# Tuning a minibinder against ribosomal protein L6

The target is ribosomal protein L6 from Ochrophyta.

Target sequence: MSKIGKKPIKIVTNTKIEVDQNCNQIKIEGKHGSLSKTFLKIVSFKIESNELIVSLNESTKFGRSYYGLVRNLIQNMVTGVSTQFSKSLIAEGVGYKFQVDNGFLILNIGFTHPIKLEIPKELAVKLVSSTKILITGISKEYVGLYASKIRAFRPPEPYKGKGIMYENEIIRRKAGKTGR

Starting binder: PMSFDEFEELLLRKLERVYQEYQRKKDDDKMDEDAEDRFQSEFLKLISKLENPDDLYFMFQFLR

Predicted structure:
Amino acid sequence: MSKIGKKPIKIVTNTKIEVDQNCNQIKIEGKHGSLSKTFLKIVSFKIESNELIVSLNESTKFGRSYYGLVRNLIQNMVTGVSTQFSKSLIAEGVGYKFQVDNGFLILNIGFTHPIKLEIPKELAVKLVSSTKILITGISKEYVGLYASKIRAFRPPEPYKGKGIMYENEIIRRKAGKTGR
Amino acid sequence: PMSFDEFEELLLRKLERVYQEYQRKKDDDKMDEDAEDRFQSEFLKLISKLENPDDLYFMFQFLR
């Protein structure tokens, strides 16, 4: 018998998990909101002693792969509602800056006109400085995709390092040939 | 344009469809070993996409 279905998911303080066994739905509520998701009955759920137990109902390759996915998705849901996910973006370049105005993110990144992006209601954008923003949200994927969309307007270039980059992004710069 | 939640739900529905068709063929006793391997391969490809969605969603939005 497979042993992969036995590791419980701990319920974080101030997080409530509800199981609907009829539709195999998990609802997770926390400090920052709630998320819910319905899963195939390849797995089943129960709550014991402040832990969510995910049990595998079949020991097939289908079951084992799905179990791993389910654990990852639920772990991300718990983290998202309790502490949130975040990404920071940095703008490098003369005159490059971020502004946040009334639900919009404004990018001054070398185009003729500033780029104005709507901030999704699922996300929050904080202006840490004129060149740094912090994007937060309960969905790891949504935070990542919005950050990626912003970066794509001006990805960092290899010579001067101008552009929009993730805070911890390592940019391989090509030195111009000993050009001063 | 499709939101990430809509994209993820699309992939989850496709995962469900693959599994349901597998179960139907297995219940009808029409499953051979090659067919089972094809269902498992498709299922695993969908799992991989769901585990690493960031680049895939971005590509989906731009590929249309």

Nothing here is measured: every structure and every effect on binding is a prediction.

## 1. Phe39Met/Pro53Leu

Q: Is the binder with Phe39Met/Pro53Leu predicted to be tighter or looser than the starting design?

A: Tighter, so it becomes the parent, the best design so far. In the second helix, Met39 only grazes target Phe62, where Phe39 packed. Position 53 makes no steady contact either way, but binder Asp54 gains target Glu141 and Leu145, and binder Phe58 gains target Ser148. Removing proline may steady the helix, though neither swap is isolated.

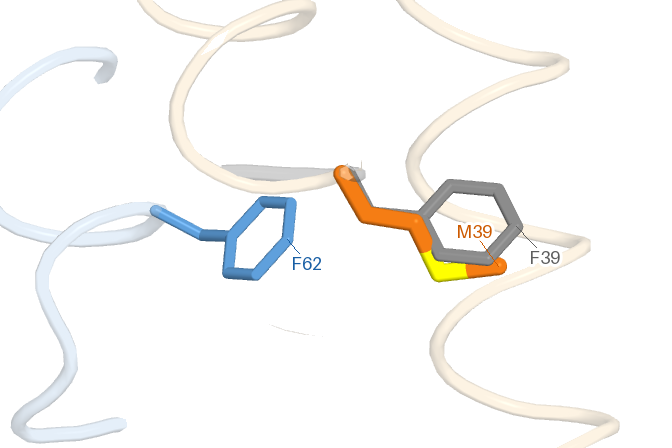
Phe39Met near target Phe62, with old side chains gray, new ones orange and target residues blue. These views use one predicted model apiece and draw its polar contacts as dashes; the description keeps to bonds found in a majority of the models.

## 2. Phe4Leu

Q: Up, down or flat: predicted binding after Phe4Leu?

A: Up, and the swap stays. This first-helix leucine keeps phenylalanine's contacts with target Glu141 and Tyr142 but drops Leu145. Binder Asp5 now reaches target Tyr142, and binder Leu53 reaches target Glu141, so a smaller side chain may let its neighbors settle closer.

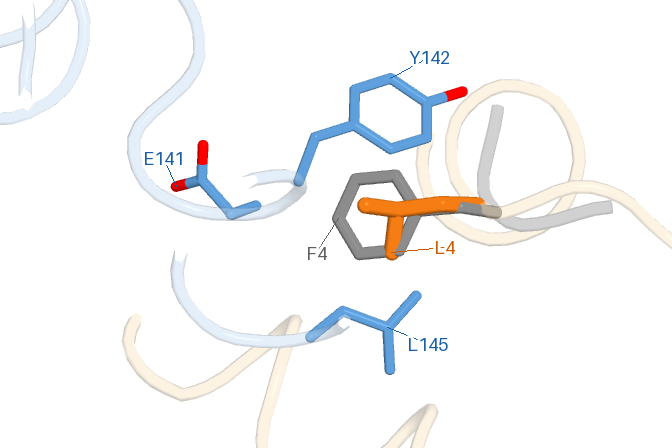
Phe4Leu beside target Glu141, Tyr142 and Leu145.

## 3. Tyr19His/Asp27Arg/Phe43Met

Q: Does Tyr19His/Asp27Arg/Phe43Met compromise predicted binding?

A: No, it's an improvement, and all three carry forward. Like tyrosine, His19 in the first helix rests on target Ile42 and Phe62 and hydrogen-bonds to Glu58, which binder Gln23 now bonds to as well. Met43 keeps target Phe62 but releases Tyr66, while position 27 stays off the interface. Smaller side chains may fit better around Phe62.

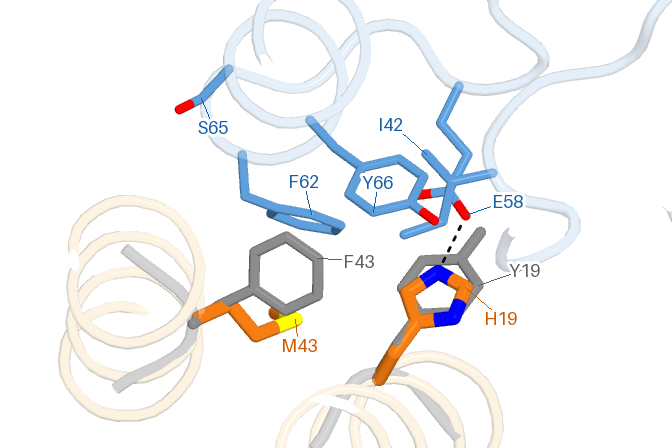
Tyr19His and Phe43Met with target Ile42, Glu58, Phe62 and Tyr66.

## 4. Leu12Asn/Ala35Glu/Ile47Val

Q: With Leu12Asn/Ala35Glu/Ile47Val, is modelled binding increased, decreased or unchanged?

A: Increased, making this the new parent. Val47 preserves isoleucine's packing against target Phe62, Ser65, Tyr66 and Leu69. Asn12 newly brushes target Leu40, and position 35 remains out of contact. Binder Leu15 gains target Phe62 and binder Gln40 hydrogen-bonds to its backbone, though binder Tyr22 leaves it. That repacking may explain the gain.

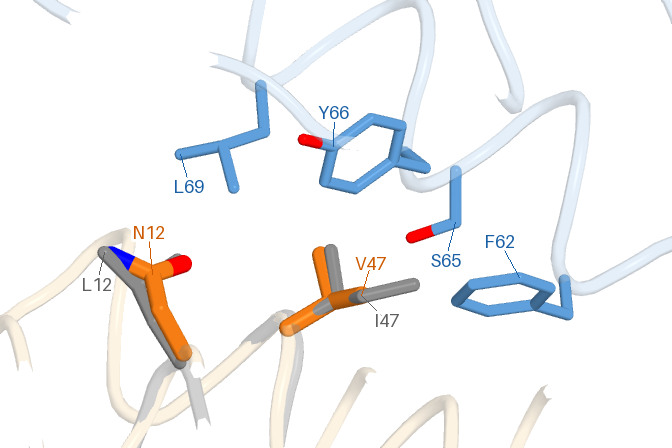
Ile47Val and Leu12Asn, with target Phe62, Ser65, Tyr66 and Leu69.

## 5. Ser48Arg/Glu51Arg/Asp54Leu

Q: Is Ser48Arg/Glu51Arg/Asp54Leu expected to make the binder engage more strongly?

A: No, far less strongly, and the parent stands. Arg51 trades packing on target Leu69 for a hydrogen bond to the Ser65 backbone. Leu54 abandons target Glu141 and Leu145 for Leu69, while position 48 touches nothing steadily. The binder shifts and its Leu4 loses target Glu141 and Tyr142, plausibly costing it an anchor.

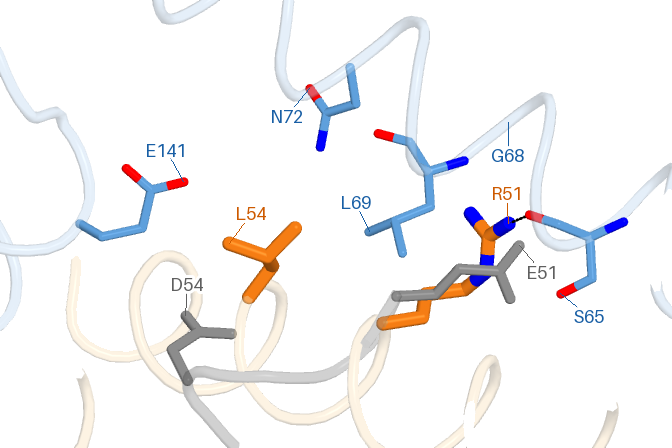
Asp54Leu and Glu51Arg near target Ser65, Leu69 and Glu141, with the old binder overlaid on the new pose.

## 6. Gln40Val

Q: Is the Gln40Val candidate a tighter or looser binder in the model?

A: Much looser, so it is dropped. Valine packs against target Lys61 and Phe62, but its side chain cannot make glutamine's hydrogen bond to the Phe62 backbone. The binder moves: its Tyr22 takes up a bond to that backbone, while its Leu4 and Asp5 lose their hold on target Tyr142. Gln40 seems to help position the whole binder.

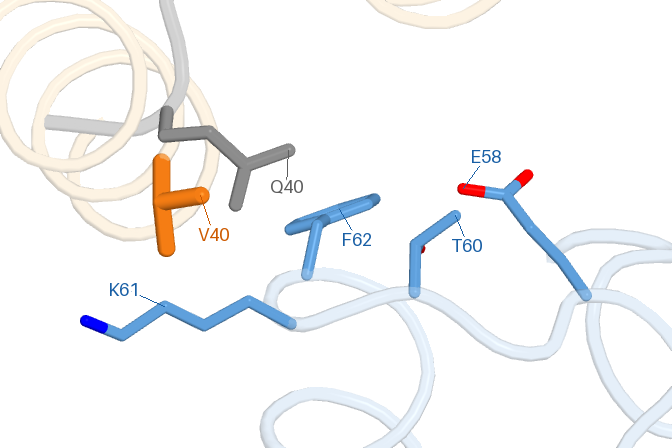
Gln40Val beside target Lys61 and Phe62.

## 7. Asp34Glu/Ser41Asp

Q: Does computed binding go up, go down or stay flat after Asp34Glu/Ser41Asp?

A: About flat, so the parent is kept. Neither second-helix position steadily touches the target before or after, which probably explains why the extra negative charge matters little.

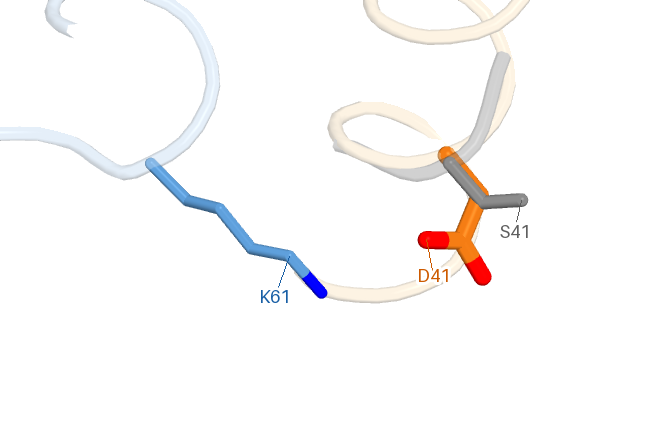
Ser41Asp with target Lys61.

## 8. Val47Thr/Glu51Thr/Asp54His

Q: Is Val47Thr/Glu51Thr/Asp54His predicted to compromise binding?

A: Yes, severely, and it is discarded. Of valine's partners, Thr47 keeps only target Ser65. Thr51 barely reaches target Leu69, and His54 moves from target Glu141 and Leu145 to Leu69 and Leu73 as the binder shifts. Threonine's hydroxyl may suit the greasy patch under position 47 poorly, though the other swaps could contribute.

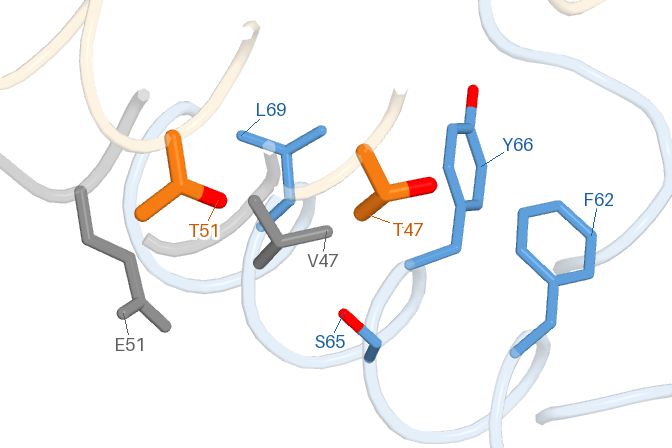
Val47Thr and Glu51Thr facing target Phe62, Ser65, Tyr66 and Leu69.

## 9. His19Asp/Phe58Met

Q: Does His19Asp/Phe58Met leave predicted binding increased, decreased or unchanged?

A: Greatly decreased, so neither swap stays. Asp19 touches target Leu40 but loses Ile42, Phe62 and the hydrogen bond to Glu58, whose negative charge may repel it. Binder Met58 keeps target Leu145, Ser148 and Lys149, but misses Ala152, which the phenylalanine ring reached.

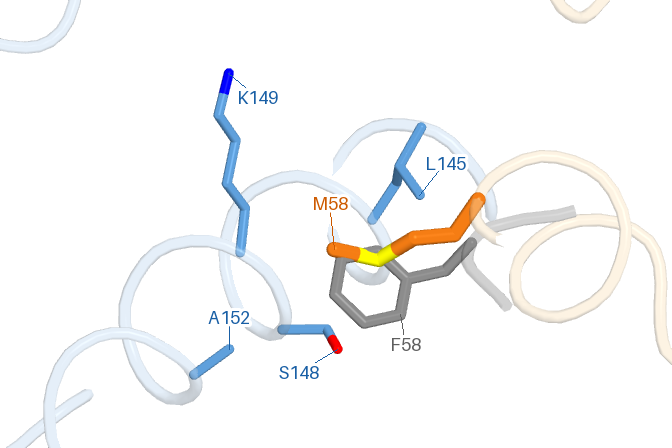
Phe58Met against target Leu145, Ser148, Lys149 and Ala152.

## 10. His19Glu/Leu44Phe/Leu50Val

Q: Will His19Glu/Leu44Phe/Leu50Val give stronger modelled engagement?

A: No, much weaker, and the parent remains. This candidate cannot be placed reliably, so its contacts offer no explanation. In the parent, His19 bonds to target Glu58, Leu44 lies against target Lys61 and Phe62, and Leu50 meets target Leu69. Changing charge or size at any of these could be responsible.

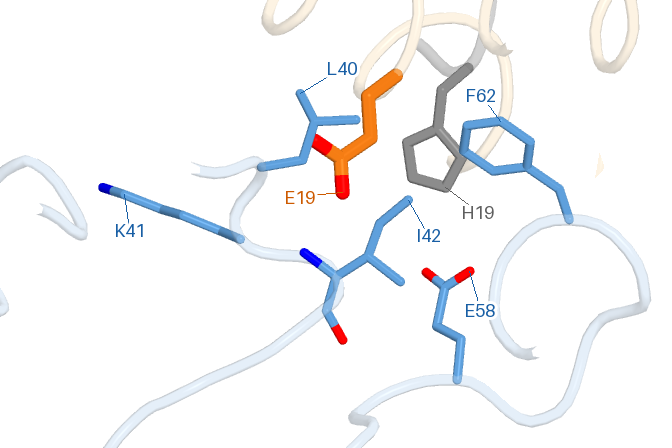
His19Glu with target Ile42, Glu58 and Phe62.

## 11. Asp5Ala/His19Phe/Asp54Leu

Q: Tighter or looser than the parent: what is the prediction for Asp5Ala/His19Phe/Asp54Leu?

A: Far looser, so it is set aside. Ala5 loses aspartate's hydrogen bond to target Tyr142. Phe19 covers target Leu40, Lys41, Ile42 and Phe62 but cannot hydrogen-bond to Glu58. Leu54 keeps target Glu141 and exchanges Leu145 for Leu73. The binder shifts, breaking the salt bridge from its Glu8 to target Lys37. New bonds from binder Tyr22 and Lys26 to target Glu58 apparently cannot compensate.

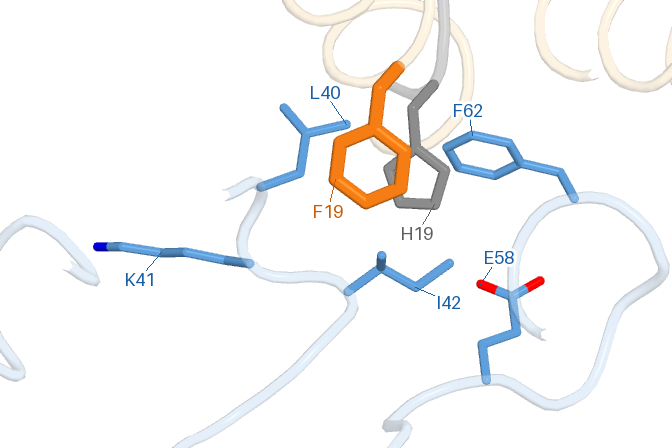
His19Phe among target Leu40, Lys41, Ile42, Glu58 and Phe62.

## 12. Gln23Met

Q: Up, down or flat: expected binding after Gln23Met?

A: Essentially flat, and the parent is unchanged. By now Gln23 only skims target Glu58, and methionine does the same, suggesting that this first-helix position needs no polar group.

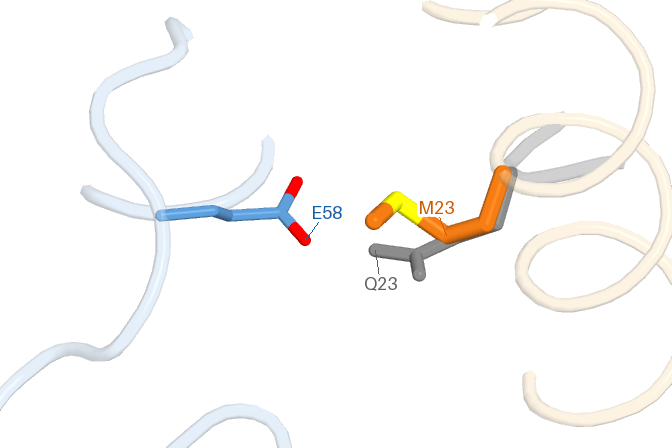
Gln23Met near target Glu58.

## 13. Glu8Gln/Met43Pro/Asp54Glu

Q: Does Glu8Gln/Met43Pro/Asp54Glu compromise computed binding?

A: Yes, heavily, so it goes no further. Gln8 replaces the salt bridge to target Lys37 with a hydrogen bond. The longer Glu54 only brushes target Glu141, Gly144 and Leu145. Pro43 still meets target Phe62, but may distort the second helix, where binder Val47 loses its own contact with that ring.

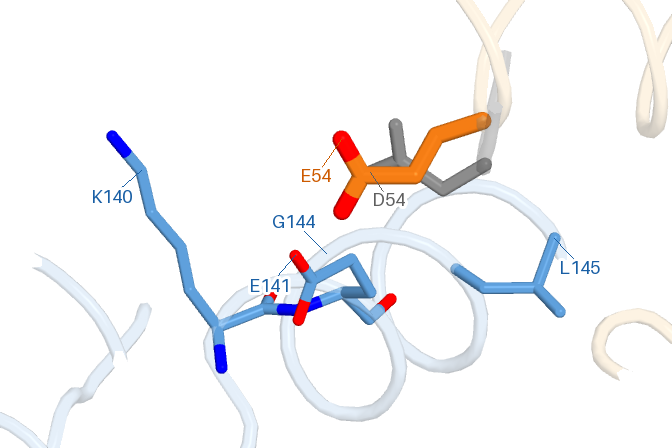
Asp54Glu near target Glu141, Gly144 and Leu145.

## 14. Glu8Gln/His19Leu/Asp54Ile

Q: Is the predicted effect of Glu8Gln/His19Leu/Asp54Ile an increase, a decrease or no change?

A: A large decrease, and the parent holds. Gln8 again makes only a hydrogen bond to target Lys37. Leu19 keeps target Phe62 but loses Ile42 and Glu58, and binder Gln40 loses its backbone bond. Ile54 retains target Glu141 and Leu145, so the lost polar interactions look the likelier cause.

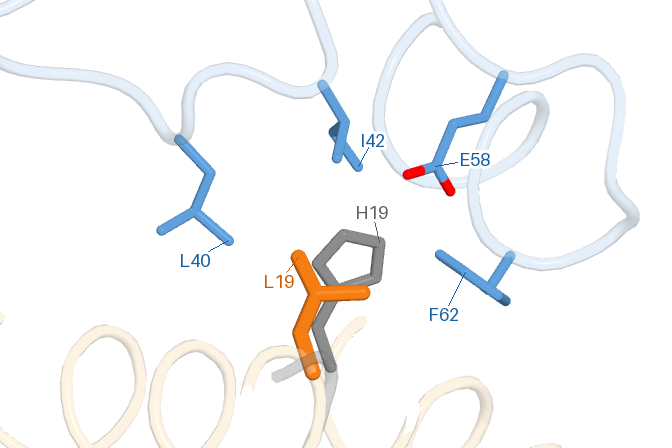
His19Leu with target Ile42, Glu58 and Phe62.

## 15. His19Tyr/Lys30Glu/Glu51Phe

Q: Should His19Tyr/Lys30Glu/Glu51Phe let the binder engage more strongly, according to the model?

A: No, much less strongly, so it is not kept. Tyr19 lies on target Leu40, Ile42 and Phe62 without bonding to Glu58, although it made that bond in the starting design. Phe51 spreads from target Leu69 onto Gly68 and Asn72, and loop position 30 stays clear. Either the missing bond or the added bulk could be to blame.

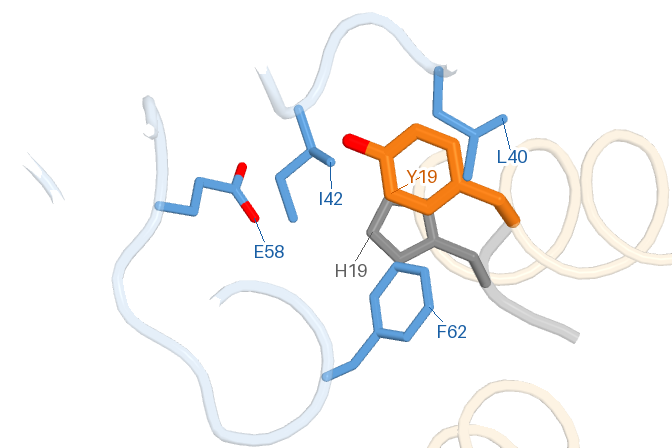
His19Tyr beside target Leu40, Ile42, Glu58 and Phe62.

## 16. Glu8Leu/Leu15Ile/Leu50Phe

Q: Is the Glu8Leu/Leu15Ile/Leu50Phe candidate predicted to bind more tightly or more loosely?

A: Far more loosely, and it is dropped. Leu8 gives up the salt bridge to target Lys37 and settles on Glu141, Tyr142 and Leu145. Ile15 keeps target Tyr66 but loses Leu40 and Phe62, while Phe50 adds target Leu73 to Leu69. The binder shifts and its Leu44 leaves target Lys61 and Phe62. Extra hydrophobic contact seems a poor substitute for the parent's fit.

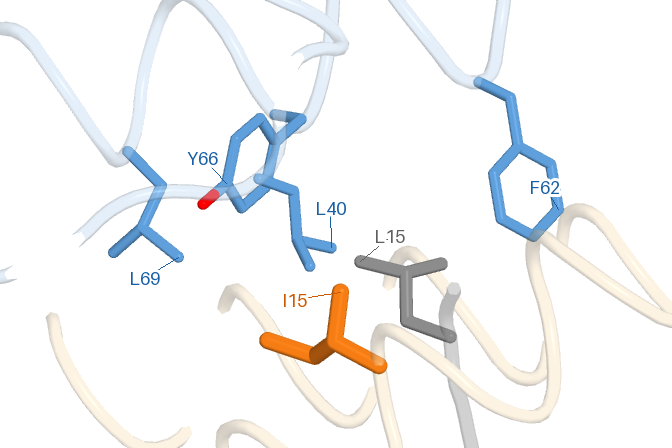
Leu15Ile facing target Leu40, Phe62 and Tyr66.

## 17. Arg17Ala

Q: Up, down or flat: modelled binding after Arg17Ala?

A: Roughly flat, so Arg17 stays. Neither side chain at this first-helix position makes steady contact, so there is probably little to gain or lose.

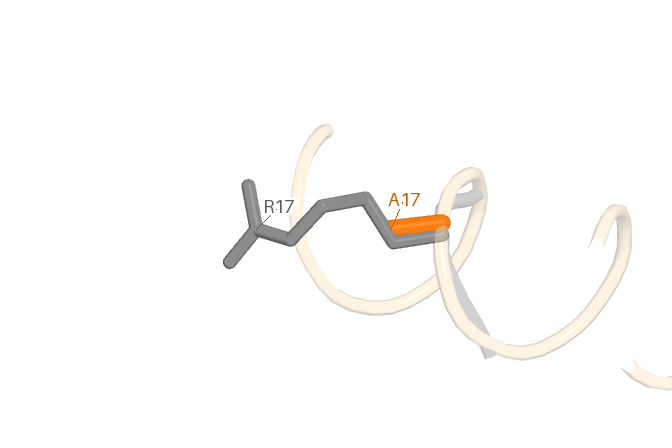
Arg17Ala, with no target residue close enough to draw.

## What this target wants

Candidate 4 is the best overall, with a confidently modelled interface and far better predicted binding than the start. It carries Phe4Leu/Leu12Asn/Tyr19His/Asp27Arg/Ala35Glu/Phe39Met/Phe43Met/Ile47Val/Pro53Leu.

Final binder: PMSLDEFEELLNRKLERVHQEYQRKKRDDKMDEDEEDRMQSEMLKLVSKLENLDDLYFMFQFLR

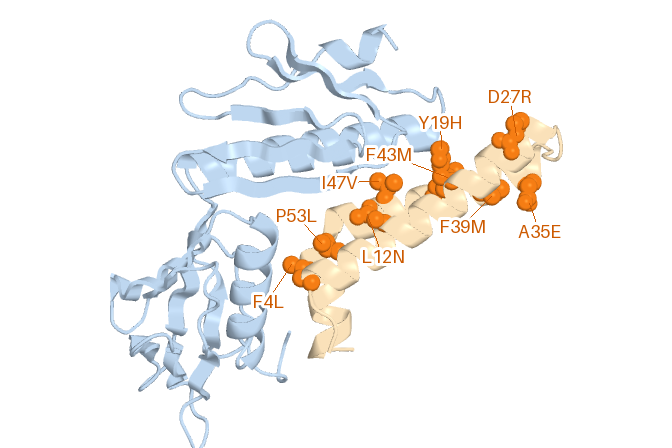
The final complex, with the target pale blue, the binder pale orange and changed side chains as orange spheres.

The predictions favor modestly sized hydrophobic side chains over target Phe62, Tyr66 and Leu69, supplied by binder Leu15, Met43, Leu44, Val47 and Leu50. On the target helix spanning Glu141 to Ala152, they favor binder Leu4, a short Asp54, and the rings of Tyr57 and Phe58.

They also favor keeping the polar links: binder Asp5 to target Tyr142, binder Glu8 to target Lys37, binder His19 to target Glu58, and binder Gln40 to the target Phe62 backbone. Binder positions 17, 23, 34 and 41 look tolerant.

The clearest swap to avoid is Gln40Val. Replacing binder Glu8, His19, Glu51 or Asp54, making position 47 polar, or putting proline at 43 also accompanies large predicted losses, though always alongside other swaps.